Our target is a DUF3775 domain-containing protein from Pseudomonas.

Here is its sequence: MKHLTVEKAKQLADLAEERHAEYRKRHPGGIVGSGDLKALILERESLEATAFRDAVKNLSEEESRDAVALMYVGRGDYMEGDYSPSTVQETFDGHVKTFSKDSKAELTGILLSKTAVMHRYLDDGIKRVKPTLK

And here is the minibinder we start from: MSLIERFEEYRNTDDPELKRKLYRQDYPVQLLLGAVKEKFAKEIGPELVEELEERIQENLSLMSEEQLIALMEELDNS

Folding the sequences together gives this model.
């Protein structure tokens, strides 16, 4: 990771986890149909939701690209269970190249589209990437 | 073409660029965002929908796959 620090990635993962936990507490039955969805987007937003979205939006374009790549390392795409440092580094770099043409706005959309899973993917991605760093 | 048919078409494609964009949880959100914005624009106005787009996207991503499929069916039948 060249732009996003492990510390900043962990802060983002923690914010995502807090947002998701607060969502589950308020909405244990989930979102059922367009009526529930509309009500959710019109209600007063929680501090956790605002903090999470602000943290994502405050990332630079390059930090956002690193975050997307880190999540996909955490999801394990194309790794087939091989999390050796060389495979992790190659996979991370491959994801960065895959998203090299995405704008900041496009990268933000990708991150927000993974709101429910970001905490798991970032936590796993951090664990896998740390051995590749010095 | 219906939302359900578009979702199934993307799930079954061999196109590498489409596969890059098709993650089952990710793609249902991307597919639904446009349709949901169109529906809500008629109900609460297009200006407010534009202000809330990021919140629509976030809340779609909190839905399970079963809930997203059910929403596609609702929108296909409306």
């Amino acid at each position: 990771m060249k732009h996003l620090t492990v510390e900043k990635a962990k802060q983002l993962a923690d914010l995502a986890e807090e947002r998701h936990a607060e969502y589950r507490k308020r909405h244990p039955g989930g979102i059922v149909g367009s009526g529930d969805l509309k009500a959710l987007i019109l209600e007063r937003e929680s501090l956790e939701a605002t903090a999470f979205r602000d943290a994502v939006k405050n990332l630079s374009e390059e930090e956002s690209r690193d975050a997307v790549a880190l999540m996909y390392v955490g999801r394990g795409d194309y790794m087939e269970g091989d999390y050796s440092p060389s495979t992790v580094q190659e996979t991370f770099d491959g994801h960065v190249k895959t998203f090299s043409k995405d704008s900041k706005a496009e990268l933000t959309g990708i991150l927000l589209s993974k709101t429910a899973v970001m905490h798991r993917y970032l936590d796993d991605g951090i664990k896998r990437v740390k051995p590749t760093l010095k | 073409m219906s939302l359900i048919e578009r979702f199934e078409e993307y799930r079954n494609t061999d196109d590498p660029e489409l596969k890059r964009k098709l993650y089952r949880q990710d793609y249902p959100v991307q597919l639904l965002l446009g349709a949901v914005k169109e529906k809500f624009a008629k109900e609460i106005g297009p200006e407010l929908v534009e202000e809330l787009e990021e919140r629509i996207q976030e809340n779609l991503s909190l839905m399970s796959e079963e809930q997203l499929i059910a929403l596609m069916e609702e929108l296909d039948n409306s």

Every structure and binding outcome that follows is computed; none has been measured.

## Round 1: Positions 25, 40, 43 and 58

It is through Q25->N, F40->Y, E43->D and E58->F that we first modify the binder, and its predicted affinity falls sharply. Beforehand, binder F40 nestles among the target's S34, L37, K38 and I41. Binder E43 forms a salt bridge with target K38, and binder E58 with target R19 and R53. Afterward, the binder cannot be placed reliably, so we have no new contacts to examine. The starting design remains the template, the best design so far, on which we build.

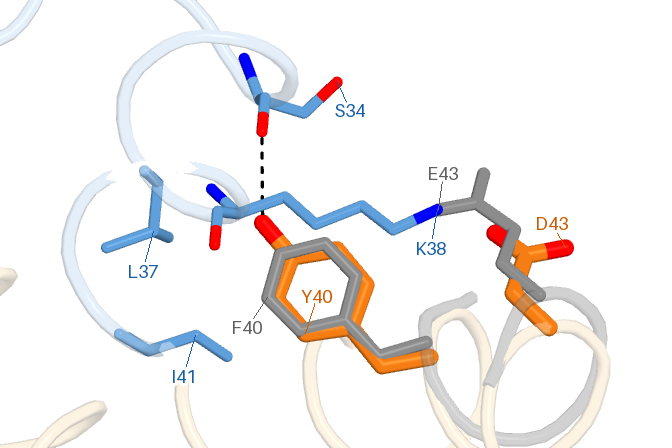
F40->Y and E43->D beside target S34, L37, K38 and I41, with old side chains gray, new ones orange and target residues blue. In every panel, a dashed line is a polar contact in that particular model; the discussion ignores those that don't recur across predictions.

## Round 2: Positions 23, 36, 54 and 61

Now we evaluate Y23->F, V36->M, E54->D and S61->D, and the result is predicted to bind far more loosely than the template. Binder F23 only grazes target R75, where tyrosine rested. Binder M36 adds contact with target S34, and D54 keeps the salt bridge to target K57. Binder D61 shifts serine's hydrogen bonds from the target backbone at L112 and T115 to T115 and A116. A charge held against backbone may be costly, but nothing isolates it. We keep the template.

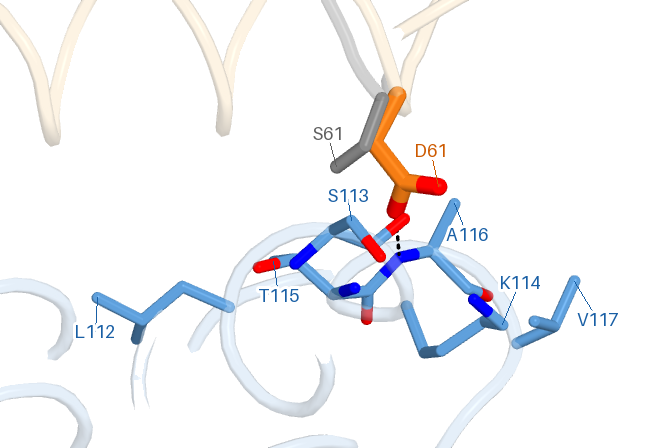
S61->D beside the target stretch from L112 to V117.

## Round 3: Positions 62 and 73

Following L62->F and E73->K, predicted affinity increases relative to the template. In the binder's fourth helix, L62 touches target Y23, T115 and A116. Phenylalanine keeps those partners, adds target H20 and makes a backbone hydrogen bond with target R24. Binder position 73 has no lasting contact either way, so the larger ring filling this site is the likelier explanation. Both swaps go into the template.

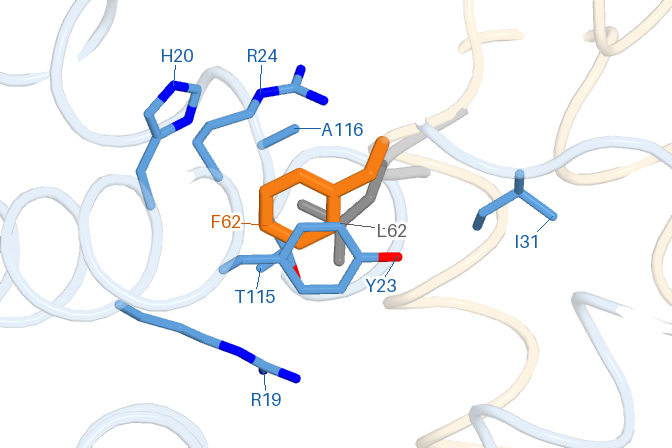
L62->F among target H20, Y23, R24, T115 and A116.

## Round 4: Positions 23, 39, 40 and 74

The binder bearing Y23->W, K39->H, F40->N and E74->M is predicted to underperform the template by a wide margin. Binder W23 still lies against target R75 and D77. But binder H39 lets go of target S34, N40 gives up nearly all of phenylalanine's contacts, and M74 touches target G33 and S34 without glutamate's hydrogen bonds. A weakened hold around target S34 plausibly explains the loss, and we keep none of these.

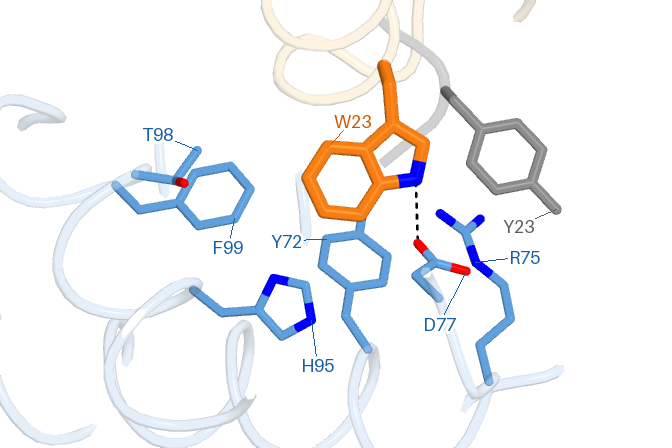
Y23->W near target Y72, R75 and D77.

## Round 5: Positions 43, 52 and 55

Introduce E43->Y, L52->W and R55->Y, and what you get is a steep decline in predicted binding. In the template, binder L52 and R55 lean on target I41, while R55 also hydrogen-bonds to target backbone and pairs with target E45. Aromatics can replace neither that salt bridge nor binder E43's, though without a trustworthy model of the new complex, the cause stays uncertain. The template stands.

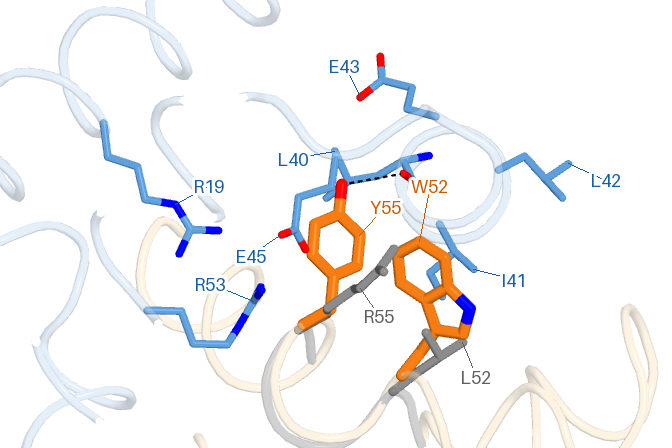
R55->Y and L52->W beside target I41, L42, E45 and R53.

## Round 6: Positions 62 and 74

If we apply F62->D and E74->S, binding is expected to go down a long way. The variant finds no convincing position on the target, so we reason from the template. Aspartate probably suits the site between target H20, Y23 and A116 poorly, and serine may be too short to reach target S34. We discard both.

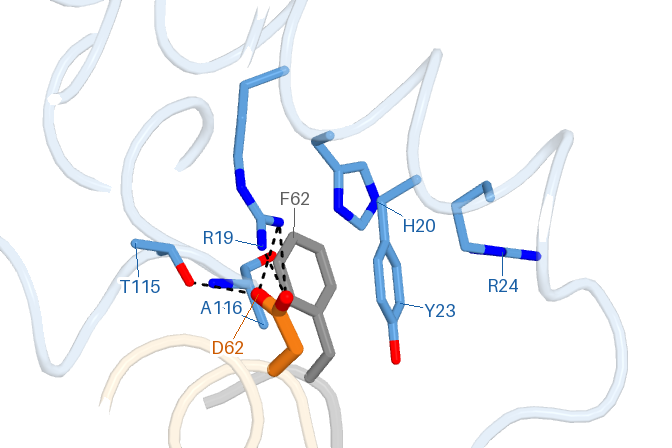
F62->D among target H20, Y23, T115 and A116.

## Round 7: Positions 23, 24 and 58

Through Y23->E, R24->Q and E58->Y we modify the binder again, and its computed affinity falls steeply. Binder E23 loses tyrosine's contact with target D77, which may repel it. Binder Q24 gains a hydrogen bond to target Y78 but leaves target Y72 and F99. Binder Y58 hydrogen-bonds to target R19, replacing salt bridges to target R19 and R53. Poorer charge matching is a reasonable reading, and the template is unchanged.

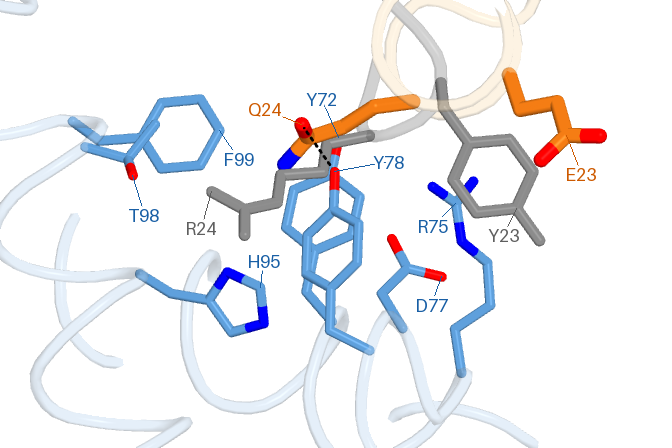
R24->Q and Y23->E near target Y72, R75, D77, Y78 and F99.

## Round 8: Positions 23, 25 and 57

It is Y23->R, Q25->R and Q57->I that we evaluate next, and the result is predicted to bind more tightly than the template. In the binder's second helix, R23 forms a salt bridge with target D77, despite the like charge of target R75 nearby. Binder R25, previously a glutamine making only glancing contact, lies along target F99 and pairs with target D102. Binder I57 settles against target L112 and S113, which glutamine only skimmed. Both charge pairing and closer packing may contribute, and all three swaps carry forward.

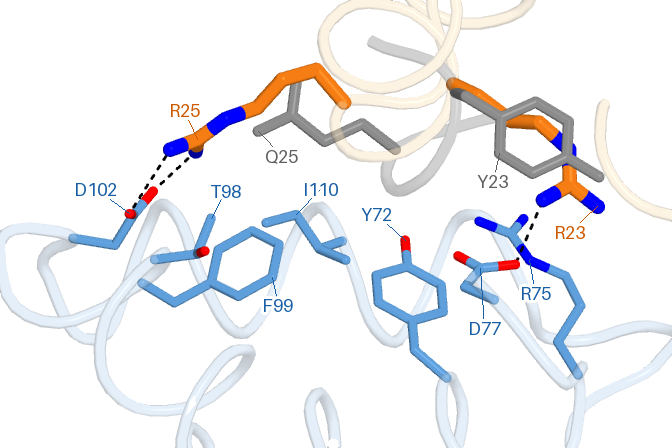
Y23->R and Q25->R beside target R75, D77, F99 and D102.

## Round 9: Positions 20, 25, 58 and 62

After R20->I, R25->K, E58->V and F62->L, predicted affinity decreases against the template. Binder I20 still meets target Y78, and K25 preserves arginine's partners. The visible losses lie elsewhere: binder V58 forfeits the salt bridges to target R19 and R53, and L62 no longer reaches target H20 or R24. Those two are the natural suspects. We stay with the template.

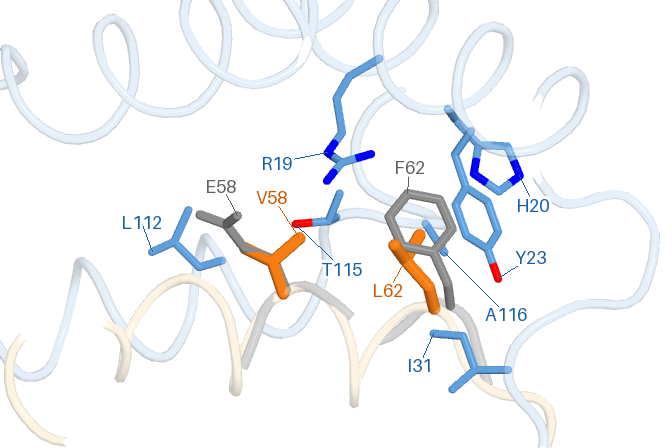
F62->L and E58->V among target R19, H20, Y23, L112 and T115.

## Round 10: Positions 54, 62 and 74

The binder carrying E54->I, F62->T and E74->D falls far short of the template in predicted binding. Binder I54 loses the salt bridge to target K57. Binder T62 hydrogen-bonds to target Y23 but gives up the ring's contacts with target H20 and T115. Since binder D74 retains the hydrogen bonds to target S34, the other two swaps look more responsible. None is kept.

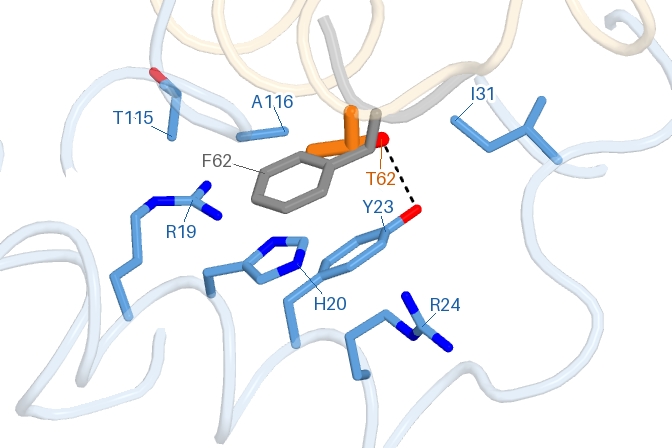
F62->T beside target H20, Y23, T115 and A116.

## Round 11: Positions 21, 36 and 52

Introduce K21->E, V36->A and L52->Y, and you get no real shift in predicted binding. Binder E21 just brushes target T98. Binder A36 draws back from target L37, while Y52 extends leucine's contact with target I41 to L42. A small loss and gain might cancel, or neither may matter. The template stays.

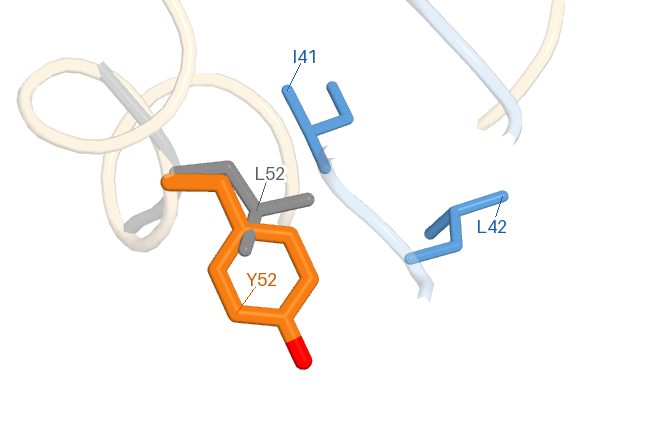
L52->Y next to target I41 and L42.

## Round 12: Positions 21 and 52

If we apply only K21->E and L52->Y, binding is predicted to stay about flat. Binder E21 again skims target T98, and Y52 now trades target I41 for L42. This design differs from the previous one only at binder position 36, so valine versus alanine there appears to matter little. Neither swap is adopted.

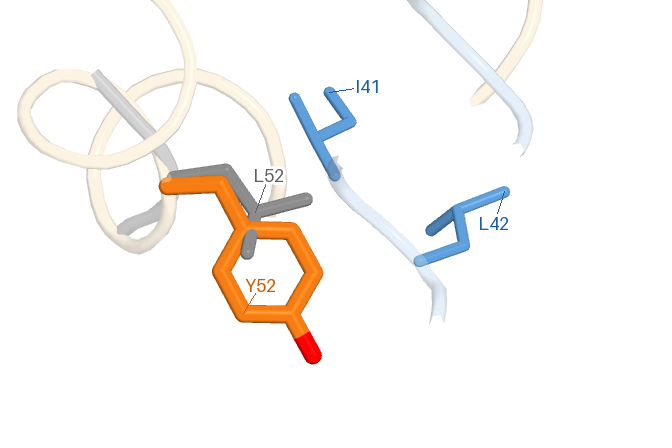
L52->Y with target I41 and L42.

## Round 13: Positions 7, 36, 59 and 72

We modify the binder through F7->Y, V36->A, N59->F and M72->F, and its modelled affinity holds roughly steady. Binder positions 7 and 72 make no stable target contact, and A36 again eases off target L37. Binder F59 exchanges asparagine's hydrogen bond to target Y23 for packing against target Y23, I31, L40 and I41. That may be an even trade, and we retain the template.

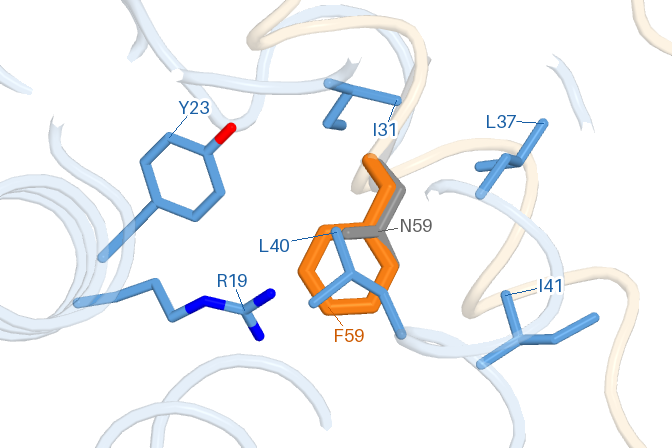
N59->F among target Y23, I31, L37, L40 and I41.

## Round 14: Positions 26, 36, 52 and 68

Under evaluation now are D26->N, V36->A, L52->Y and L68->M, and the result is a tighter predicted binder than the template. In a binder loop, N26 gives up aspartate's salt bridge to target K114, keeps the hydrogen bond to target S113 and adds one to that residue's backbone. Binder A36 and Y52, beside target L37 and L42, made no evident difference earlier, and M68 has no persistent target contact. That points toward N26, without proving it. All four swaps enter the template.

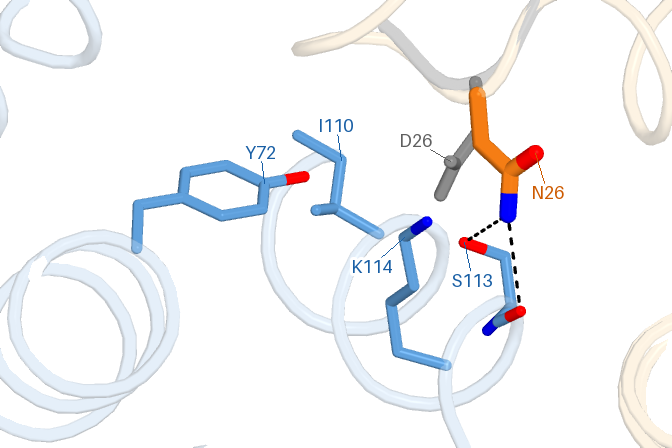
D26->N beside target S113 and K114.

## Round 15: Positions 40, 43, 48 and 55

Following F40->Y, E43->Y, L48->F and R55->Q, predicted affinity drops far below the template's. Binder Y40 gains a hydrogen bond to the backbone of target S34 but loses target L37. Binder Y43 and F48 hold no steady contact, so the salt bridge to target K38 is gone. Binder Q55 still touches target E45, without arginine's salt bridge or its grip on target I41. Losses probably accumulate along this target helix. We keep none of the swaps.

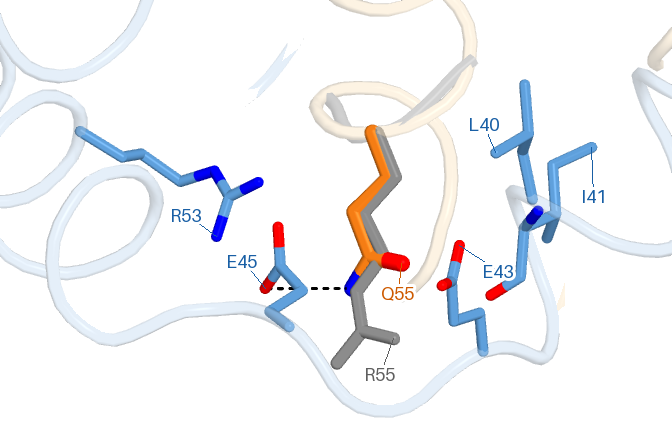
R55->Q near target I41, E45 and R53.

## Round 16: Positions 36, 43, 55 and 57

The binder bearing A36->L, E43->G, R55->K and I57->V is predicted to underperform the template. Binder L36 regains contact with target L37, and V57 keeps isoleucine's partners. But binder G43 cannot pair with target K38, and glycine tends to destabilize helices. Binder K55 still hydrogen-bonds to target backbone, yet loses the salt bridge to target E45. Either could explain the decline, and the template remains.

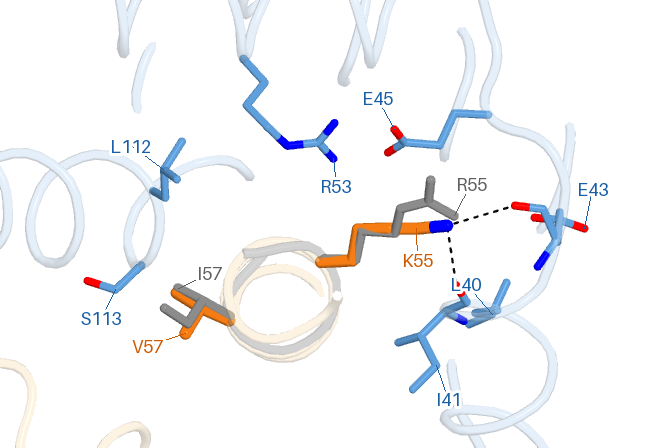
R55->K and I57->V beside target I41, E45, L112 and S113.

## Round 17: Positions 43 and 54

Introduce E43->Q and E54->D, and what you get is essentially unchanged predicted binding. Binder Q43 replaces the salt bridge to target K38 with a hydrogen bond, and D54 still pairs with target K57. Both positions seem to tolerate a swap that preserves a polar link, which suggests D54 was not the main problem in round 2. We leave the template alone.

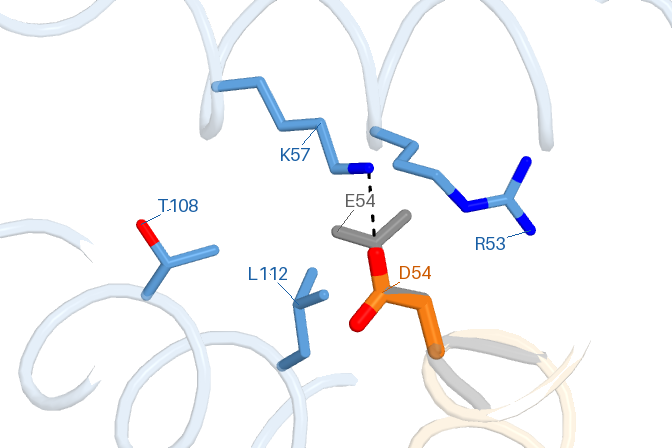
E54->D near target R53, K57, T108 and L112.

## Round 18: Positions 55 and 74

If R55->V and E74->Y are applied, binding is expected to go down sharply. Binder V55 scarcely reaches target I41 and E45, losing arginine's backbone hydrogen bond and salt bridge. Binder Y74 rests on target S34 without glutamate's hydrogen bonds. Both swaps remove polar anchors, so we cannot divide the blame, and neither is kept.

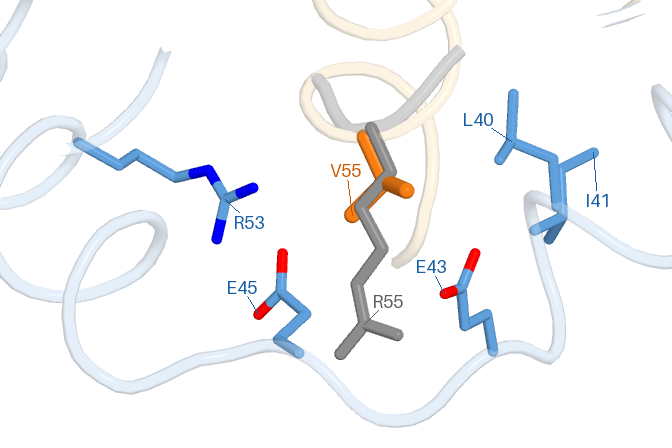
R55->V beside target L40, I41, E45 and R53.

## What this target wants

The best design overall comes from round 14 and is predicted to bind far better than the start. It carries Y23->R, Q25->R, D26->N, V36->A, L52->Y, Q57->I, L62->F, L68->M and E73->K.

Here is its sequence: MSLIERFEEYRNTDDPELKRKLRRRNYPVQLLLGAAKEKFAKEIGPELVEEYEERIIENLSFMSEEQMIALMKELDNS

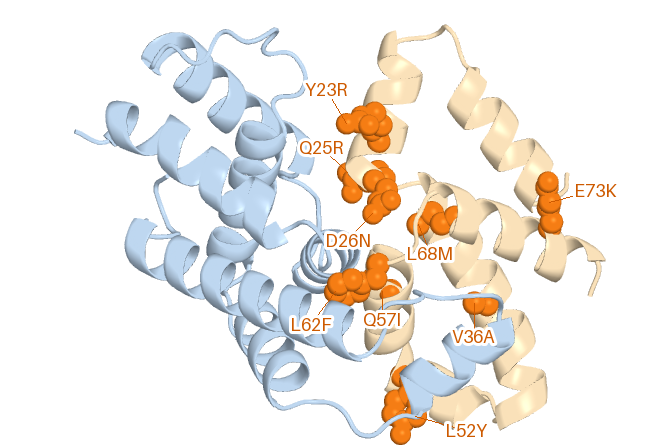
The whole final complex, with the target pale blue, the binder pale orange and side chains that differ from the start as orange spheres.

Because the swaps come in groups, our lessons about single positions are inferences. In the binder's fourth helix, the predictions favor arginine at 55 for target I41 and E45, and glutamate at 58 for target R19 and R53. They also favor a branched hydrophobic residue at 57 against target L112 and S113, and phenylalanine at 62 among target H20, Y23, T115 and A116.

Elsewhere on the binder, they favor phenylalanine at 40 against target L37 and I41, and a hydrogen-bonding acid at 74 for target S34. Arginines at 23 and 25 suit target D77 and D102, and asparagine at 26 suits target S113. Binder positions 36, 52 and 59 allow some variety, as do 43 and 54 when they keep their polar links to the target's lysines.

What the predictions disfavor is shrinking the binder's rings at 40 and 62, replacing its charged anchors at 55 and 58, or losing the hydrogen bonds at 74. Every design that does one of these is predicted to bind worse than its template.